The binder covered a patch of TsaE from Facklamia lactis, the ATPase subunit of the tRNA threonylcarbamoyltransferase complex, where several strands and their adjoining loops lay beside a short helix. The binder was a helical miniprotein of 66 residues. All structures here, and every gain, loss or tie, were computed rather than measured.

Target sequence: MKELMSHNIEETQRFAEQLANNVHGGSLILLMGPLGSGKTAFAQAFGKALGIKRAIKSPTYTIVKEYELPDVGKAQRFIHIDAYRLEEGGAETIDIDQYLDQNHICMIEWPQFVQDYLPDNYIEIHFDFLSEKQRKLTVVLAENADMNHQKLIRNWLE

Starting binder: SRRERLRIWAKFEARSYLSQLEFAPDSERFADSKDELRRLIAGLEAGDPDGLDAGREVRRIWARAQ

Predicted starting complex, target first:
């Protein structure tokens, strides 16, 4: 468990950029925290730093956004899932497993609503308020996380 | 375990919403909601509610505060 202090949105975005520099295919990142905590800004800065080439059209684009990444990189696709609308059900219709691929980098907001479909192999980022502008990011490694996720945290947070 | 993971996640969620209410400009009008979240956090630490049930309650408290 590691804690990061962010004084403003630009610092939150900078943490996302640093994470993007260290991820590899198969990375699964869970974002947790209330609306307005910075999760979406983090995800957008992360995707931009990965060098998104284009959005891939999807029939479920309101929940799952897919993006093509550069060929010289860490993965083929960036997958951004916002499971907020799945609290009352519907996760089974998304087929989450197809997005959890060794050639994808996957970032999930509201992961508790798809928890039954997740492996025990990810990192968690919890966003918390310290003041009106300041945030605390708490980074947690899954209990059974693989070596790639362990290395990701070390390289990101050293 | 999955059950314990959900309990931990619910506790993080409750603390984050509590912090958001405590640092809101009009924080004092949320006194009841903040107290409800504090009690829920205490219950989760004592092993009381299921994590999924607790998470639903957190979001219910938040919706009422809006």
């Amino acid at each position: 468990m590691k804690e990061l202090m962010s004084h403003n949105i630009e610092e939150t975005q900078r943490f996302a950029e640093q994470l993007a520099n260290n991820v590899h295919g198969g990375s699964l990142i869970l974002l947790m925290g209330p609306l307005g905590s910075g999760k979406t800004a983090f995800a957008q800065a992360f995707g931009k730093a990965l060098g998104i080439k284009r959005a891939i059209k999807s029939p479920t684009y309101t929940i799952v956004k897919e993006y093509e990444l550069p060929d010289v990189g860490k993965a083929q696709r960036f997958i951004h899932i916002d499971a907020y609308r799945l609290e009352e059900g519907g996760a089974e219709t998304i087929d989450i497993d197809q997005y959890l691929d060794q050639n994808h980098i996957c970032m999930i907001e509201w992961p508790q609503f798809v928890q039954d479909y997740l492996p025990d192999n990810y990192i968690e980022i919890h966003f918390d308020f310290l003041s009106e502008k300041q945030r605390k990011l708490t980074v947690v490694l899954a209990e059974n996380a693989d070596m790639n996720h362990q290395k990701l945290i070390r390289n990101w947070l050293e | 375990s999955r059950r314990e993971r959900l309990r931990i996640w619910a506790k993080f969620e409750a603390r984050s919403y509590l912090s958001q209410l405590e640092f809101a400009p009009d924080s004092e009008r949320f006194a009841d909601s903040k107290d409800e979240l504090r009690r829920l956090i205490a219950g989760l630490e004592a092993g009381d509610p299921d994590g999924l049930d607790a998470g639903r309650e957190v979001r219910r408290i938040w919706a009422r505060a809006q």

Each candidate carried one substitution and was compared with the parent, the best design up to that point.

The first candidate was p.Trp9Met. In the binder's first helix, Trp9 lay against target Leu30, Met32, Pro111, Gln112 and Gln115 and hydrogen-bonded to Glu124. The variant was predicted to associate far less readily than the parent. No reliable bound arrangement emerged. Methionine probably could not replace the broad indole ring or its hydrogen bond donor.

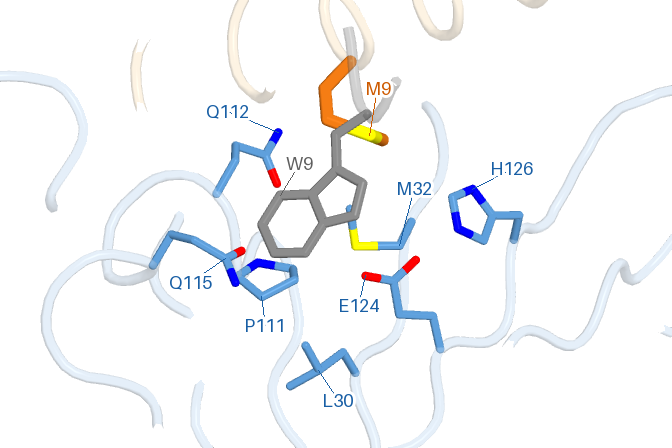
The p.Trp9Met site with target Leu30, Met32, Pro111 and Glu124, showing the old side chain in gray, the new in orange and target residues in blue. Each close-up shows one of several predicted models, with close polar atoms joined by dashes; only those that persist from model to model count as bonds in the text.

One turn earlier, p.Leu6Phe replaced a leucine resting on target Gln115. Compared with the parent, it produced much looser predicted binding. The binder's placement became uncertain, perhaps because the rigid ring needed more room than the site offered.

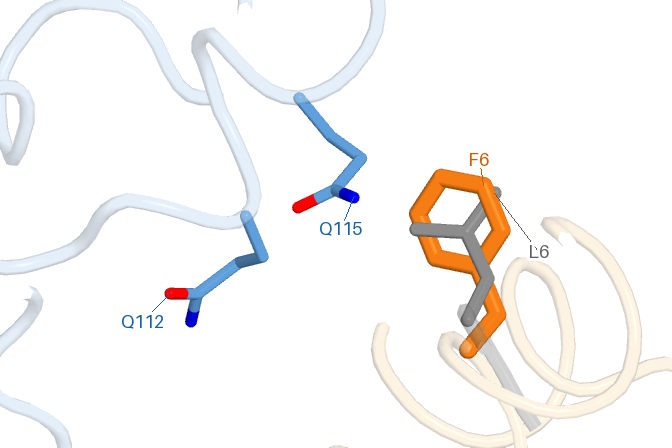
The p.Leu6Phe site with target Gln112 and Gln115.

In the third helix, p.Gly55Ser changed a glycine that had no consistent target contact. With serine swapped in, the design was predicted to be a far stronger binder, and it became the parent. Ser55 only grazed target Gln112, but binder Arg2, Leu6 and Trp9 gained packing against target Asp116, Gln112 and His126, respectively. Replacing flexible glycine may have steadied the helix and improved the overall seating.

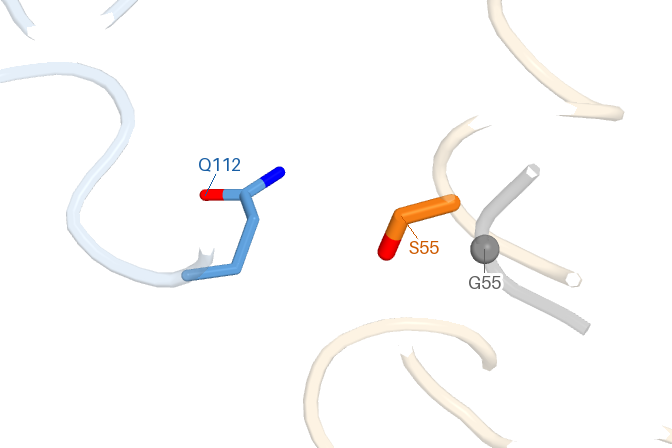
The p.Gly55Ser site with target Gln112.

Next, p.Ser19Arg replaced a first-helix serine that hydrogen-bonded to target Asp128 and touched Phe129. This variant was expected to associate much less readily. Arginine formed a salt bridge with Asp128 and a hydrogen bond to the Phe129 backbone, but binder Trp9, Phe12 and Gln20 lost some packing despite new contacts elsewhere. Accommodating the long side chain may have shifted the helix.

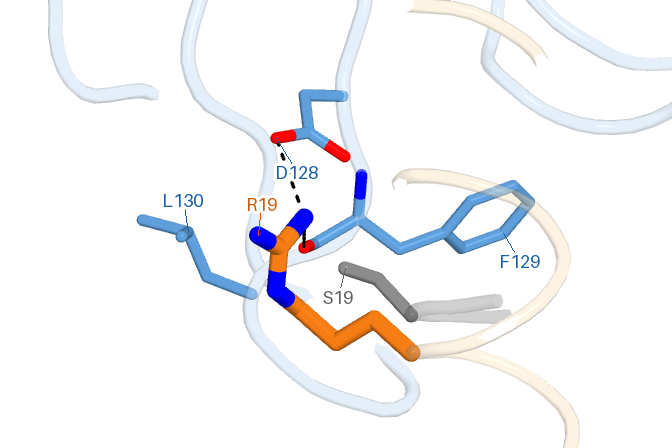
The p.Ser19Arg site with target Asp128 and Phe129.

The substitution p.Trp62Gln changed a third-helix tryptophan lying on target Leu35. It produced tighter modelled binding and was carried forward. Glutamine still touched Leu35, and binder Pro25 reached target Glu132, although a few first-helix contacts disappeared, including the Ser19 hydrogen bond. A slimmer, polar residue may have suited this loop, but the contacts did not clearly explain the gain.

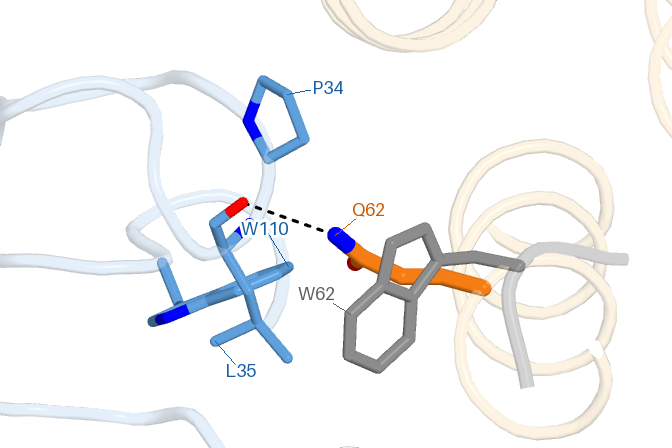
The p.Trp62Gln site with target Pro34, Leu35 and Trp110.

Near the binder's N terminus, p.Arg2Lys replaced an arginine that leaned on target Gln115 and formed a salt bridge with Asp116. The resulting design was predicted to bind much like the parent, which was retained. Lysine merely brushed both residues, suggesting that the bridge contributed little.

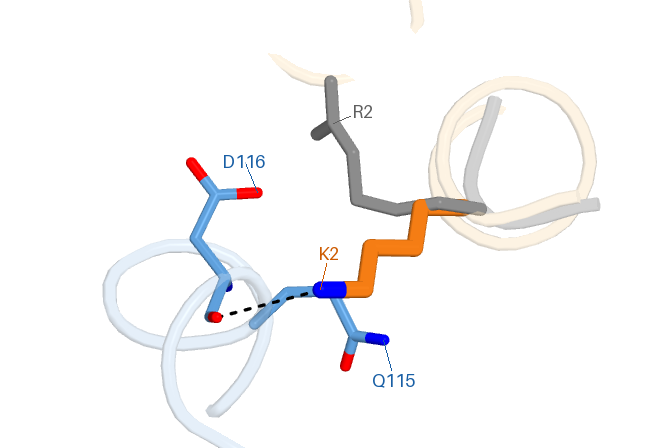
The p.Arg2Lys site with target Gln115 and Asp116.

At the far end of that helix, p.Phe23Leu replaced a ring lying across target Phe129, Leu130 and Ser131. The variant was computed to associate less readily. Leucine touched the same residues, but binder Gln20 lost its hydrogen bond to the target Leu35 backbone, and binder Pro25 left target Glu132. The larger, flat ring probably held this end in place better.

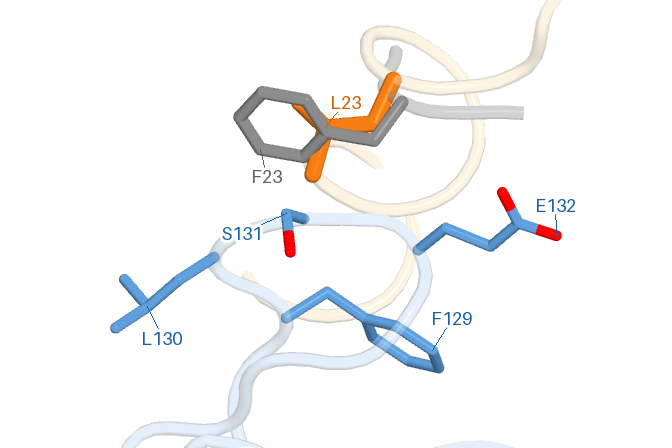
The p.Phe23Leu site with target Phe129, Leu130 and Ser131.

The candidate p.Arg5Lys altered a first-helix arginine that paired with target Asp120 and hydrogen-bonded to Tyr122. Predicted binding was equivalent to the parent's, so arginine stayed. Lysine instead formed a salt bridge with target Glu124, and this alternative acidic partner may have compensated.

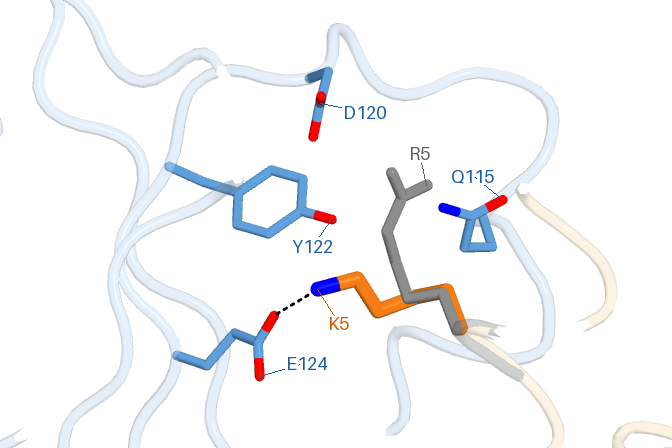
The p.Arg5Lys site with target Asp120, Tyr122 and Glu124.

In the third helix, p.Leu52Phe replaced a leucine touching target Gln112 and Phe113. The swap left predicted binding about the same and was not kept. Phenylalanine retained only Phe113, while binder Glu13 traded its hydrogen bond to target Gln112 for contacts with Met32 and Gly33. These changes apparently balanced out.

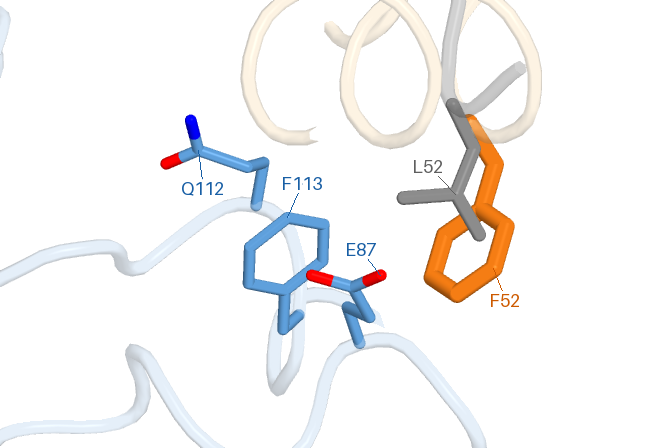
The p.Leu52Phe site with target Gln112 and Phe113.

Midway along the first helix, p.Ser16Glu replaced a serine that sat against target Pro34 and Asp128 and hydrogen-bonded to the Phe127 backbone. The variant was predicted to associate far less readily. It had no dependable docked position. Glutamate was probably too long and lacked the hydroxyl donor, and its charge may also have repelled Asp128.

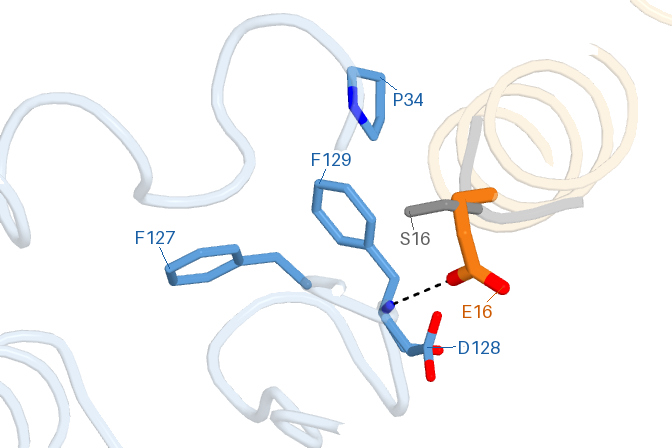
The p.Ser16Glu site with target Pro34, Phe127 and Asp128.

At the same serine, p.Ser16Leu put an uncharged side chain beside that target backbone. This produced much looser computed binding than the parent's, again without a trustworthy bound structure. Charge alone therefore could not explain both results, which pointed to a need for small size, the hydroxyl, or both.

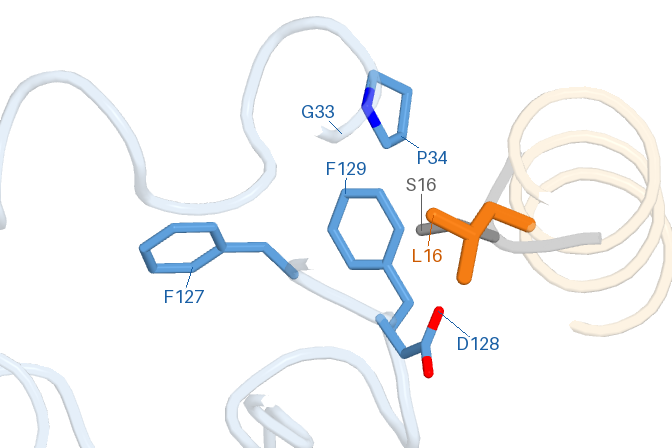
The p.Ser16Leu site with target Gly33, Pro34, Phe127 and Asp128.

With p.Phe23His, a polar ring replaced the phenylalanine covering target Phe129, Leu130 and Ser131. The design ended up a weaker predicted binder. Histidine touched Leu130 and Ser131 and hydrogen-bonded to the Leu130 backbone, but lost Phe129. Despite gains elsewhere, binder Gln20 again lost its bond to target Leu35. Together with the leucine result, this suggested a preference for a ring both large and nonpolar.

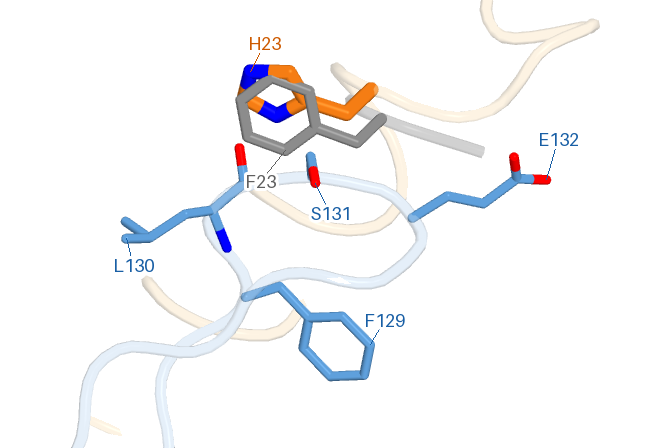
The p.Phe23His site with target Phe129, Leu130 and Ser131.

The substitution p.Arg56Phe replaced a third-helix arginine that lay against target Glu87 and hydrogen-bonded to its backbone. The variant was predicted to associate more readily and became the parent. The ring spread across target Glu87, Glu88 and Phe113. Binder Glu13 moved from target Gln112 to Met32 and Gly33, while binder Leu52 and Arg59 lost some packing. Glu13 had made the same move in the neutral p.Leu52Phe candidate, so the ring's nonpolar coverage seemed the likelier benefit.

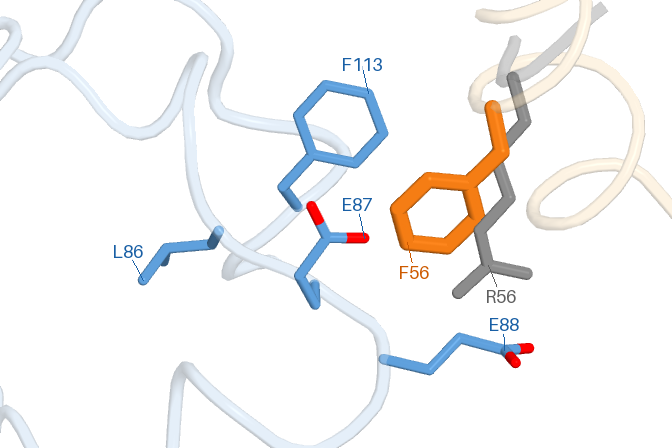
The p.Arg56Phe site with target Glu87, Glu88 and Phe113.

Back in the first helix, p.Phe12His changed a ring resting on target His126. It produced equivalent predicted binding, leaving the parent in place. Histidine kept that contact, and binder Ser16 gained a hydrogen bond to target Asp128. The site seemed to tolerate polarity.

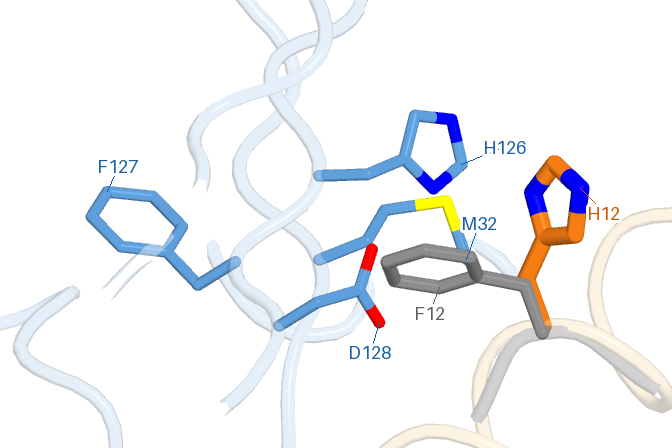
The p.Phe12His site with target His126 and Asp128.

The charge reversal p.Asp53Arg replaced a third-helix aspartate lying near the similarly charged target Glu88. The design was expected to bind about as well as the parent and was set aside. Arginine hardly reached Glu88, and water may already have screened the original repulsion.

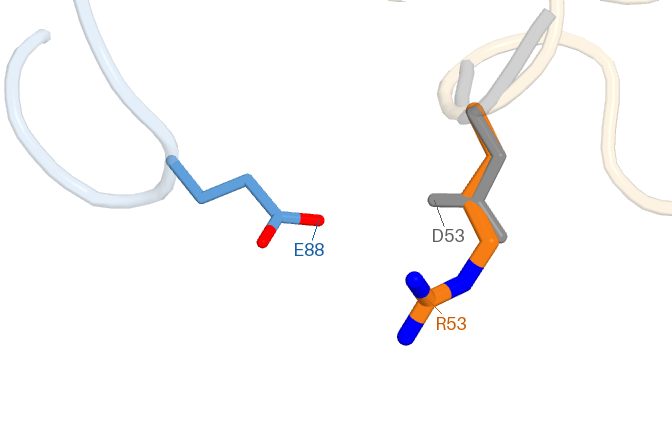
The p.Asp53Arg site with target Glu88.

With p.Phe12Asn, the ring on target His126 gave way to a small amide. The variant was computed to associate about as readily as the parent, which stood. Asparagine only skimmed target His126 and Asp128, while binder Ser16 bonded to Asp128 and binder Gln66 touched target Leu35. A ring appeared dispensable here.

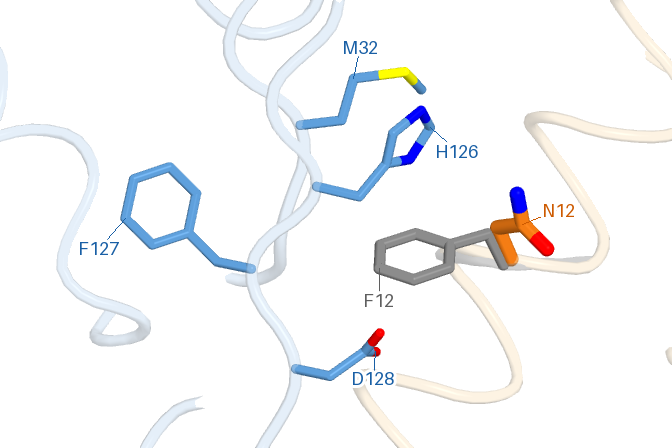
The p.Phe12Asn site with target His126 and Asp128.

The substitution p.Arg2Asn removed an arginine that, in this parent, hydrogen-bonded to target Gln115, paired with Asp116 and packed against both. Modelled binding was equivalent, and the change was not adopted. Asparagine kept the Gln115 contacts but lost Asp116, while binder Gln66 touched target Leu35. As with lysine, the salt bridge seemed unnecessary.

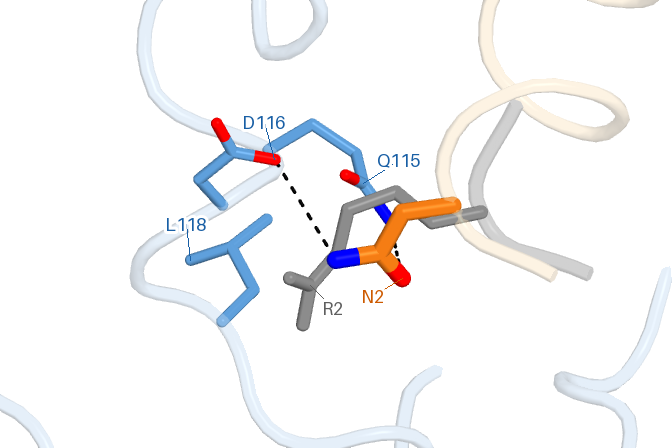
The p.Arg2Asn site with target Gln115 and Asp116.

The best design overall was p.Gly55Ser/p.Trp62Gln/p.Arg56Phe, with all its substitutions in the third helix. It was predicted to bind far better than the starting design, with a confidently modelled interface. In that complex, binder Ser55 rested on target Gln112 and Phe113, and binder Gln62 touched target Pro34 and hydrogen-bonded to the Leu35 backbone.

Final binder: SRRERLRIWAKFEARSYLSQLEFAPDSERFADSKDELRRLIAGLEAGDPDGLDASFEVRRIQARAQ

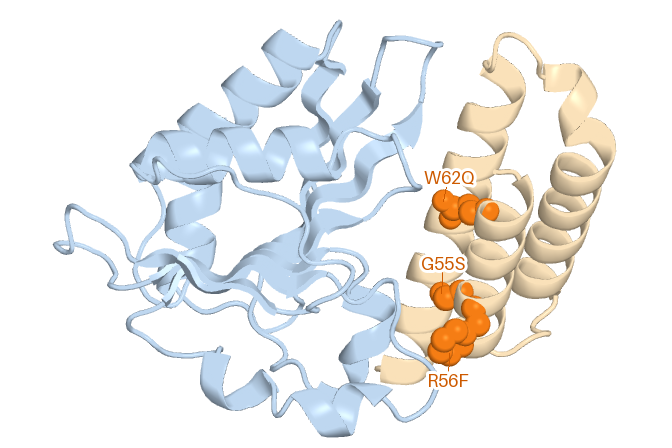
The whole final complex, with the target in pale blue, the binder in pale orange and side chains differing from the start as orange spheres.

For this target, the predictions favored a closely fitted first helix. Binder Trp9 supplied a broad ring against target Leu30, Met32 and Pro111 and a donor for Glu124, Ser16 a small hydroxyl side chain beside the target Phe127 backbone, and Phe23 a nonpolar ring over target Phe129 to Ser131. In the third helix, they favored serine over glycine at binder position 55, phenylalanine at 56 against target Phe113 and the neighbouring acidic loop, and glutamine over tryptophan at 62 beside target Leu35. Binder positions 2, 5, 12, 52 and 53 tolerated the alternatives tried without predicted gain. The changes to avoid were smaller side chains at binder positions 9 and 23 and bulkier ones at 6, 16 and 19, even when they offered a new hydrogen bond or salt bridge.